The target was thioredoxin domain-containing protein 17 from lice (Phthiraptera), or possibly one domain of it. The site lay near its N-terminus, across a helix, the following loop and neighboring strands. The binder was a nanobody, numbered here sequentially along its chain, as is the target. All structures and binding outcomes were computed, not measured.

Target sequence: MVTEVHVDGYDALNELLHSLNPETKLVLYFAGQVNDKGENWCPDCQAAEPIVKEVLEECSKKNFTFIHVSVGSREEWKDPNCKFRTDERFKLTSVPTLIKFHSVERLNDIECQDKENIRMLFEDL

Starting nanobody: DVQLVESGGGLVQPGGSLRLSCAASESSFSSYAMAWYRQGPGEQRELVAVIMRGGLTIYADSVKGRFTISRDNAKNMVYLLMSNLRPEDTAVYYCNRLDYEPWGQGTQVTVSS

Structure prediction before any mutation:
Amino acid sequence: MVTEVHVDGYDALNELLHSLNPETKLVLYFAGQVNDKGENWCPDCQAAEPIVKEVLEECSKKNFTFIHVSVGSREEWKDPNCKFRTDERFKLTSVPTLIKFHSVERLNDIECQDKENIRMLFEDL
Amino acid sequence: DVQLVESGGGLVQPGGSLRLSCAASESSFSSYAMAWYRQGPGEQRELVAVIMRGGLTIYADSVKGRFTISRDNAKNMVYLLMSNLRPEDTAVYYCNRLDYEPWGQGTQVTVSS
């Protein structure tokens, strides 16, 4: 079973990470904020979302936690002091970004739009 | 290993309330985020609510404003207060840490007139 959790913003993510067992298998998916109509201000996030969802549906027999992290509004993301950009654990340069936490493996915005890249990221989970 | 015992389920009419309880066997439970999940007939298990060790909570959209998760770390207990229950809330409810393999027996909640 894949446990999907949605958090809004840096503080919520940080609290969740400090509450997890260190043995937790964890994938972080960073994307722009969606509005009430489900629209993402980030075009690459809009393109990647159905692809990520499809690969997650293929993982019904795997056991890991998938955290969908909203990085906030476009204005919040563009701020060079955005904590998602400055925190050494994340050091984001683009959205969407997928990170296999406790590993160096990650996918940038373009890579998240390729189903096979995501399958390879999840392969050993 | 943590043993998890869910209780407090039952038959309730739409609009009613129930409080579910989860007892964990080990004191390390207070160091982790705890969650309630549910599984309806023929459905996959789904996350309902999370409470972090510091008390911050996250809810599934389907239960926001109706359900409240809480914890009592001194007693190694997690609770789910369910209000304004609907037929679609009918499920077996489980508590667990995130991403932990052994599951308890769960507690059945049935919302029916």
């Amino acid at each position: 079973m894949v446990t999907e959790v949605h958090v809004d913003g840096y503080d919520a993510l940080n609290e969740l990470l400090h509450s997890l067992n260190p043995e937790t298998k964890l994938v972080l998916y960073f994307a722009g904020q969606v509005n009430d109509k489900g629209e993402n201000w980030c075009p690459d996030c809009q393109a990647a979302e159905p692809i990520v969802k499809e690969v997650l549906e293929e993982c019904s027999k795997k056991n890991f936690t998938f955290i969908h992290v909203s990085v906030g509004s476009r204005e919040e993301w563009k701020d060079p002091n955005c904590k998602f950009r400055t925190d050494e654990r994340f050091k984001l340069t683009s959205v969407p970004t997928l990170i296999k936490f406790h590993s160096v493996e990650r996918l940038n915005d373009i890579e998240c739009q390729d189903k096979e890249n995501i399958r390879m990221l999840f392969e050993d989970l | 290993d943590v043993q998890l015992v869910e209780s407090g389920g039952g038959l309730v009419q739409p609009g009613g309330s129930l409080r579910l309880s989860c007892a964990a066997s080990e004191s390390s439970f207070s160091s982790y985020a705890m969650a309630w999940y549910r599984q309806g007939p023929g459905e996959q298990r789904e996350l309902v609510a999370v409470i972090m060790r510091g008390g911050l909570t996250i809810y599934a959209d389907s239960v926001k404003g109706r359900f409240t998760i809480s914890r009592d770390n001194a007693k190694n207990m997690v609770y789910l207060l369910m209000s304004n229950l609907r037929p679609e809330d009918t499920a077996v409810y489980y508590c667990n840490r995130l991403d932990y393999e052994p599951w308890g027996q769960g507690t059945q909640v049935t919302v029916s007139s």

At the start, the binder's CDR1 and CDR2 lay along the target's helix and loop, with binder Ala33 hydrogen-bonded backbone to backbone with target Ser19. Framework residues Tyr37, Arg45 and Leu47 covered the target's first strand. Each step below altered the binder and was compared with the best design so far.

The first step put serine in place of Arg53, a CDR2 residue that lay against target Ser19 and hydrogen-bonded to it and to the His18 backbone. The predicted effect was neutral, and arginine stayed. Serine kept the backbone bond to Ser19 and added a side-chain bond, which may have offset the lost contacts.

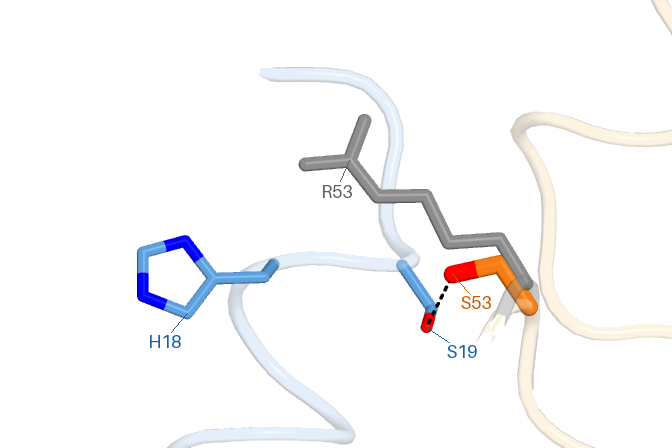
Serine in place of Arg53 near target His18 and Ser19, with the old side chain gray, the new one orange and target residues blue. The close-ups each come from a single predicted structure, whose polar contacts are dashed; the description keeps to bonds found in a majority of the models.

Next came methionine in place of Asp99, which rested against target Thr24 from CDR3. The predicted effect was strongly negative. No reliable pose emerged, possibly because a long, nonpolar side chain fitted poorly here.

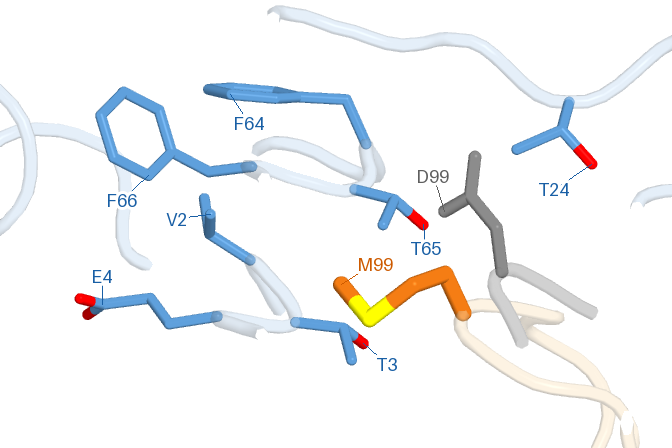
Methionine in place of Asp99, overlaid on the earlier pose near target Thr3, Thr24 and Phe64.

Glutamate in place of Asp99 lengthened that same neighbor of target Thr24 while keeping its charge. This too had a large negative predicted effect, so aspartate remained. The complex could not be modelled confidently, and with charge unchanged, length was the likelier problem.

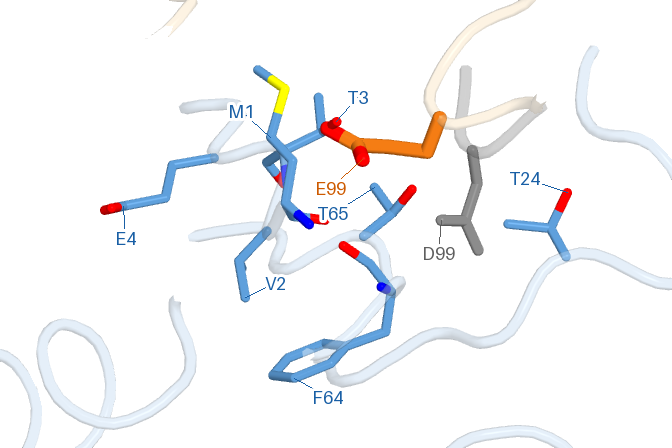
Glutamate in place of Asp99, overlaid on the earlier pose near target Met1, Thr24 and Phe64.

One step combined proline in place of Tyr32, valine in place of Met52 and histidine in place of Arg97. Tyr32 in CDR1 had touched target Leu20 and Asn21, Met52 in CDR2 had covered Glu15 and Leu16, and Arg97 in CDR3 had grazed Asn21. Together they were predicted to make little difference, and none was kept. Proline and valine both met target Ser19, valine retained Glu15, and histidine found no stable partner. Gains and losses may have cancelled.

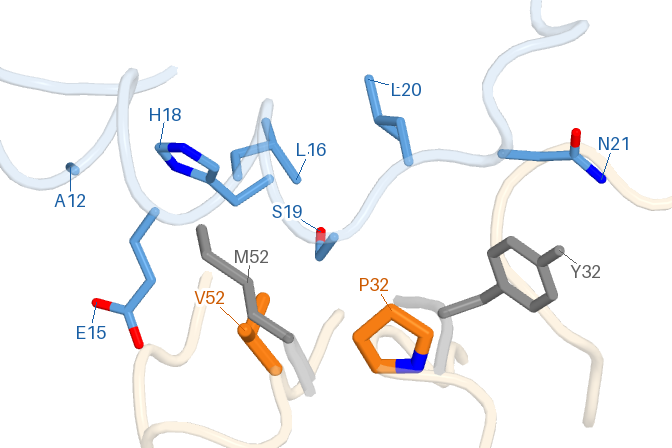
Valine in place of Met52 and proline in place of Tyr32, near target Glu15, Ser19 and Asn21.

Another placed leucine in place of Met52, tryptophan in place of Arg53 and lysine in place of Arg97, whose original side chains touched the target from Glu15 to Asn21. The predicted effect was negative, and the set was dropped. With no dependable pose, crowding at the helix was only a guess, and no single substitution could be blamed.

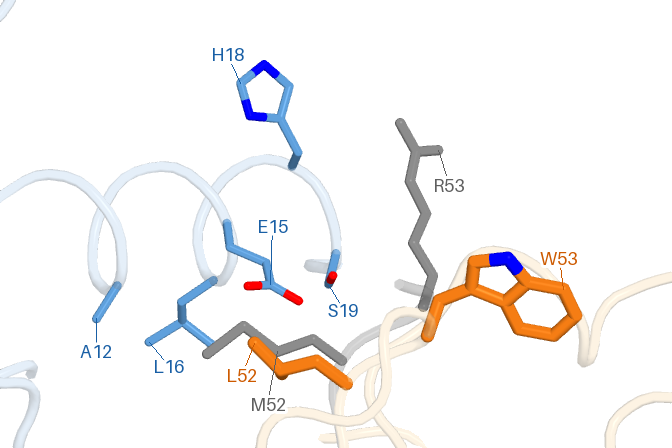
Leucine in place of Met52 and tryptophan in place of Arg53, near target Glu15, Leu16 and Ser19.

Serine in place of Tyr32 removed the ring lying on target Leu20 and Asn21. The prediction was negative, so tyrosine stayed. Serine only brushed Ser19 and was probably too small to cover the loop.

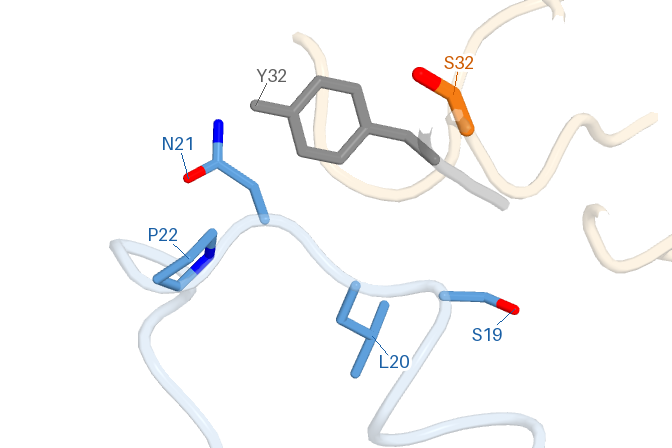
Serine in place of Tyr32, near target Ser19, Leu20 and Asn21.

Tyrosine in place of Met52 brought a ring to the position facing target Glu15 and Leu16. A large negative effect was predicted, and it was discarded. No convincing pose formed, suggesting too little room against the helix.

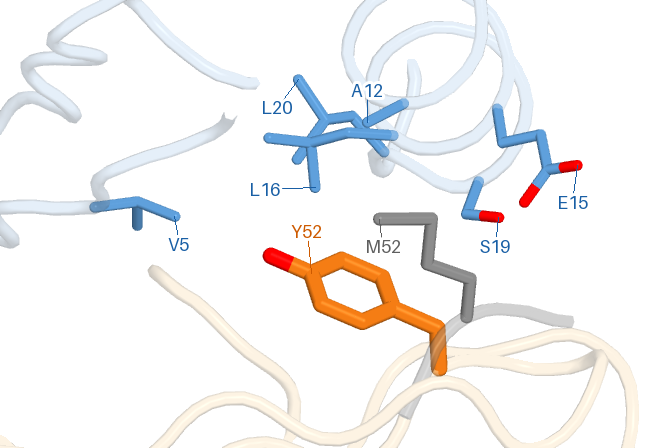
Tyrosine in place of Met52, near target Glu15, Leu16 and Ser19.

The following step made three substitutions: lysine in place of Ser31, isoleucine in place of Leu98 and asparagine in place of Asp99. Ser31 in CDR1 had skimmed target Ser19, Leu98 in CDR3 had touched Val5 and Leu20, and Asp99 had met Thr24. The predicted effect was positive, making this the best design so far. Lysine still only skimmed Ser19, isoleucine settled against Thr3, Leu20 and Thr65, and asparagine hydrogen-bonded to the Phe64 backbone. Binder Ile58 also gained contact with target Val5. A better seating of CDR3 on the strands was plausible, though no substitution could be credited alone.

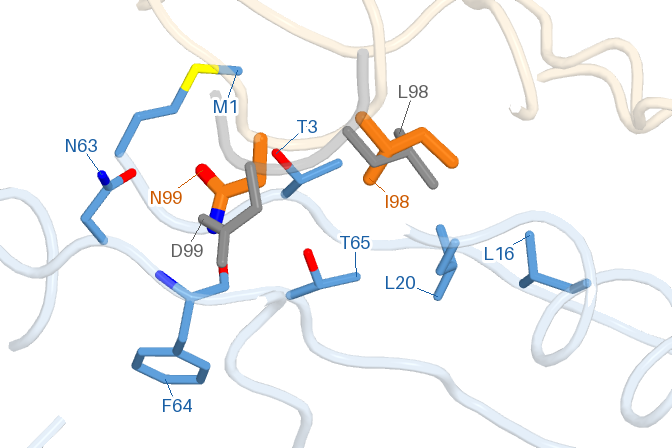
Asparagine in place of Asp99 and isoleucine in place of Leu98, near target Thr3, Leu20, Phe64 and Thr65.

Glycine in place of Ile98 took away the side chain touching target Thr3, Leu20 and Thr65. Its predicted effect was sharply negative, and isoleucine was retained. The pose became uncertain, perhaps through lost nonpolar contact or a floppier CDR3.

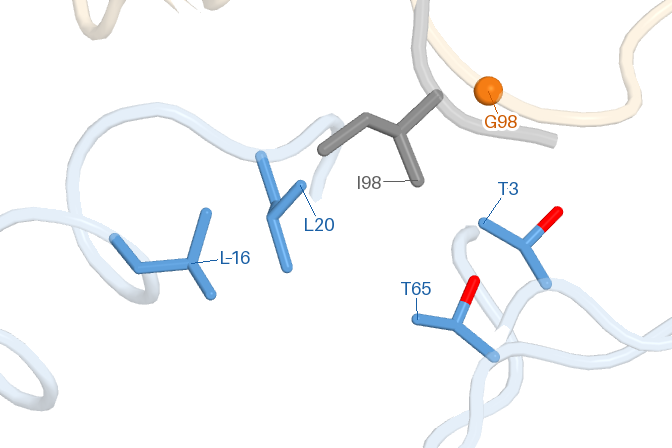
Glycine in place of Ile98, overlaid on the earlier pose near target Thr3, Leu20 and Thr65.

Asparagine in place of Ile58 changed the CDR2 residue resting on target Val5. The predicted effect was heavily negative, so isoleucine stayed. No trustworthy pose was found, and a polar amide was probably a poor partner for valine.

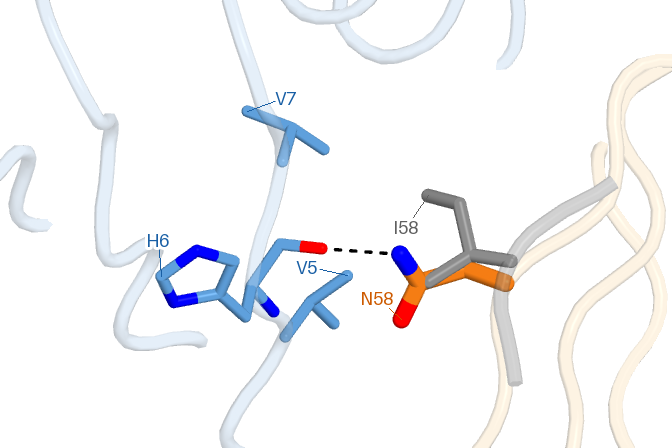
Asparagine in place of Ile58, near target Val5, His6 and Val7.

Threonine in place of Met52 shortened the side chain over target Glu15 and Leu16. Here the predicted effect was large and positive, and the variant became the best design so far. Threonine kept both contacts, added Ser19 and hydrogen-bonded to Glu15. Its compact shape and hydroxyl seemed to suit this partly polar helix face, even though binder Asn99 lost its bond to target Phe64.

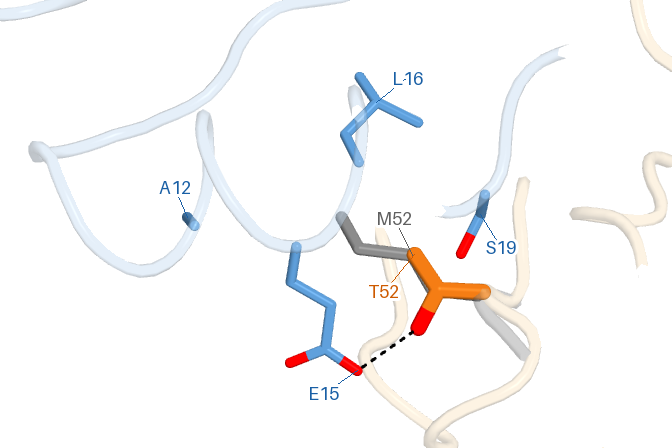
Threonine in place of Met52, near target Glu15, Leu16 and Ser19.

Serine in place of Ile58 again altered the partner of target Val5. The predicted effect came out negative, and it was not adopted. Serine hydrogen-bonded to the target's His6 backbone, but this apparently did not repay the lost hydrophobic contact.

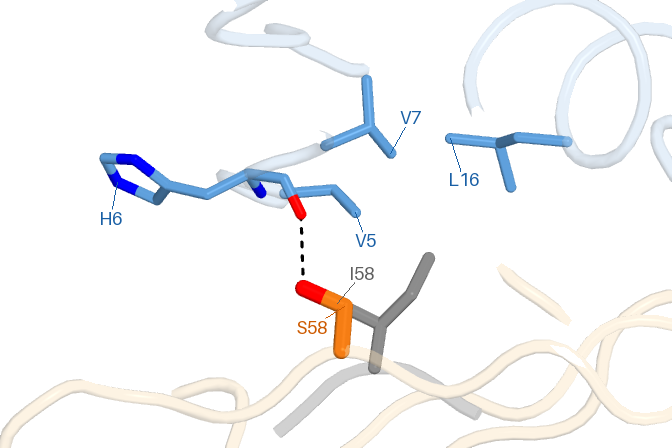
Serine in place of Ile58, near target Val5, His6 and Val7.

Leucine in place of Thr52 replaced the residue bonded to target Glu15 and touching Leu16 and Ser19. The prediction turned strongly negative, leaving threonine in position. Leucine touched the same residues without the hydrogen bond, so the missing hydroxyl, the extra bulk or both were likely responsible.

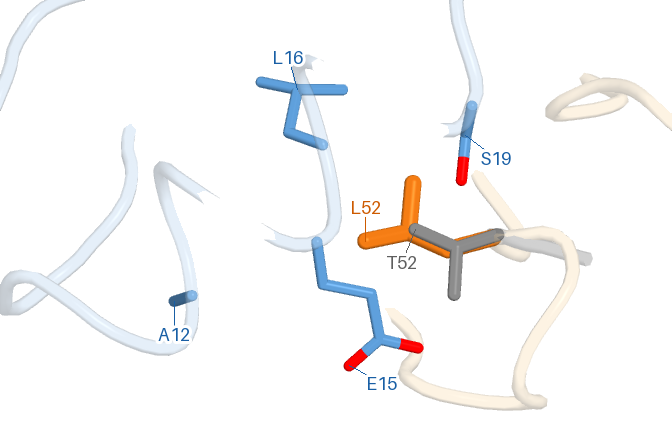
Leucine in place of Thr52, near target Glu15, Leu16 and Ser19.

Serine in place of Tyr32 was then tried on this newer design, where the ring lay on target Asn21. As before, the predicted effect was negative and tyrosine was kept. Serine scarcely reached Ser19, again suggesting that covering the loop mattered.

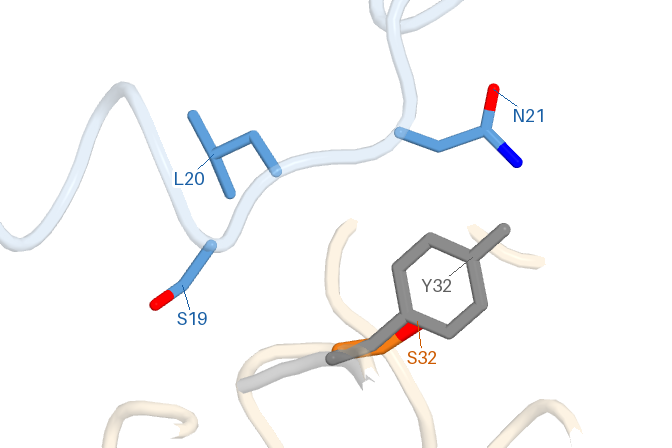
Serine in place of Tyr32, beside target Ser19, Leu20 and Asn21.

Asparagine in place of Arg53 changed a residue now bonded to target Ser19 through its backbone. The predicted effect was negligible, and arginine remained. Asparagine made only glancing contact with Ser19, while binder Asn99 regained its bond to target Phe64. As with serine, arginine's side chain appeared dispensable.

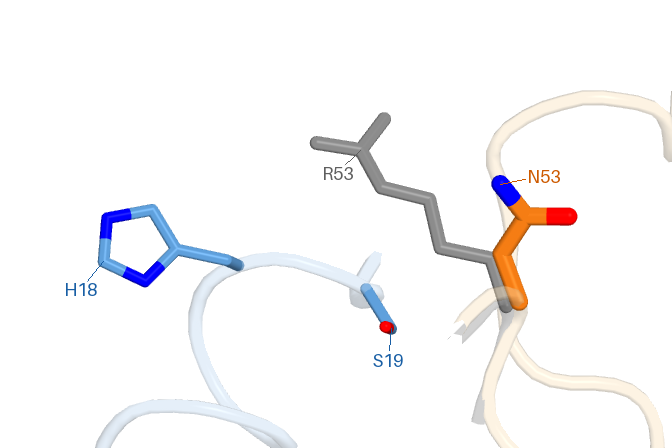
Asparagine in place of Arg53, near target His18 and Ser19.

Leucine in place of Tyr100 altered a CDR3 residue with no lasting target contact. A positive effect was predicted, and this became the best design so far. Leucine lay against target Asn21 and Glu23, and binder Tyr32 reached Pro22. Binder Asn99 traded a bond to target Thr65 for one to the Met1 backbone, and binder Trp103 also met Met1, although Ile98 left Leu20. The smaller side chain probably fitted the loop better than a ring did.

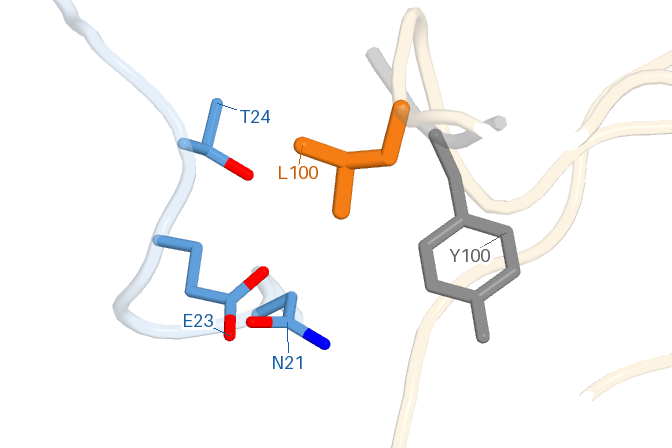
Leucine in place of Tyr100, near target Asn21, Glu23 and Thr24.

A further step joined arginine in place of Tyr32, tryptophan in place of Leu56 and phenylalanine in place of Leu100. Tyr32 had covered target Leu20 through Pro22, Leu56 in CDR2 had touched Ala12 and Glu15, and Leu100 had met Asn21 and Glu23. Their joint predicted effect was very negative, and all were dropped. Tryptophan added target Asp11, but arginine kept only Asn21, phenylalanine made no steady contact, and hydrogen bonds to Met1 and Thr3 disappeared. Poorer loop coverage was a plausible cause, though the substitutions were not separated.

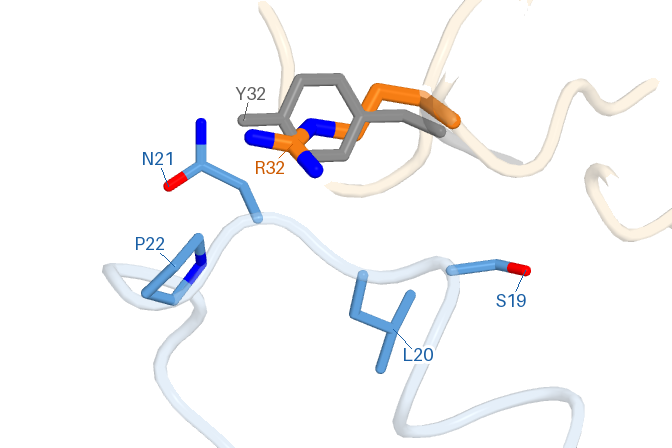
Arginine in place of Tyr32, near target Leu20, Asn21 and Pro22.

Lysine in place of Asn99 replaced the residue bonded to the target's Met1 backbone. The predicted effect was large and negative, so asparagine stayed. Lysine lost that bond and only grazed Asn21 and Glu23, which binder Leu100 no longer touched. Like methionine and glutamate, it may have been too long.

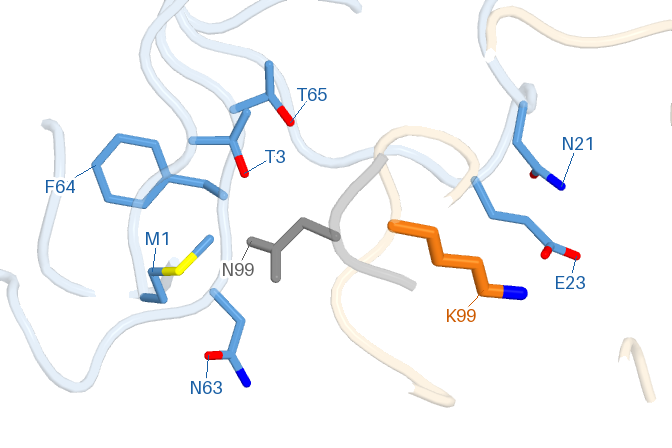
Lysine in place of Asn99, near target Met1, Asn21 and Glu23.

The best design overall carried Lys31, Thr52, Ile98, Asn99 and Leu100. It had a confidently modelled interface and a large positive predicted effect relative to the start.

Final nanobody: DVQLVESGGGLVQPGGSLRLSCAASESSFSKYAMAWYRQGPGEQRELVAVITRGGLTIYADSVKGRFTISRDNAKNMVYLLMSNLRPEDTAVYYCNRINLEPWGQGTQVTVSS

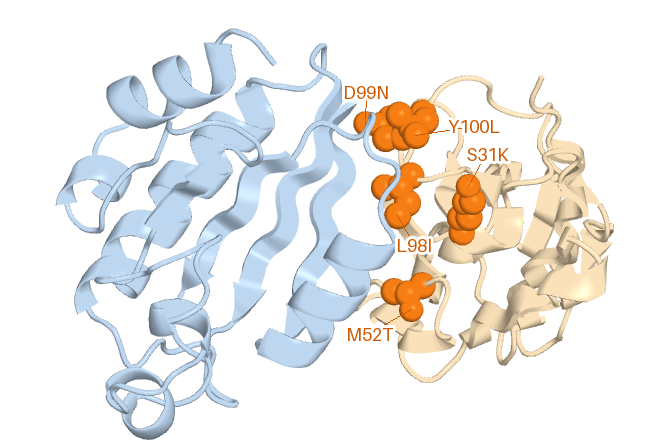
The final complex, with the target pale blue, the binder pale orange and side chains that differ from the start as orange spheres.

Against the target's helix, the predictions favored a small, hydrogen-bonding residue at binder position 52, with threonine engaging target Glu15. Binder Ala33 and Leu56 also touched the helix but were never varied alone, while position 53 tolerated serine and asparagine. On the strands, the predictions favored a hydrophobic residue at binder position 58 against target Val5 and a short polar one at 99, alongside the unchanged framework contacts. Isoleucine at 98 was preferred to glycine, though it was not a main contact in the final model. Over the target's loop from Leu20 to Glu23, they favored the binder's tyrosine at 32 and leucine at 100. They weighed against leucine or tyrosine at 52, polar residues at 58, long side chains at 99, serine at 32 and, less certainly, aromatic rings at 100.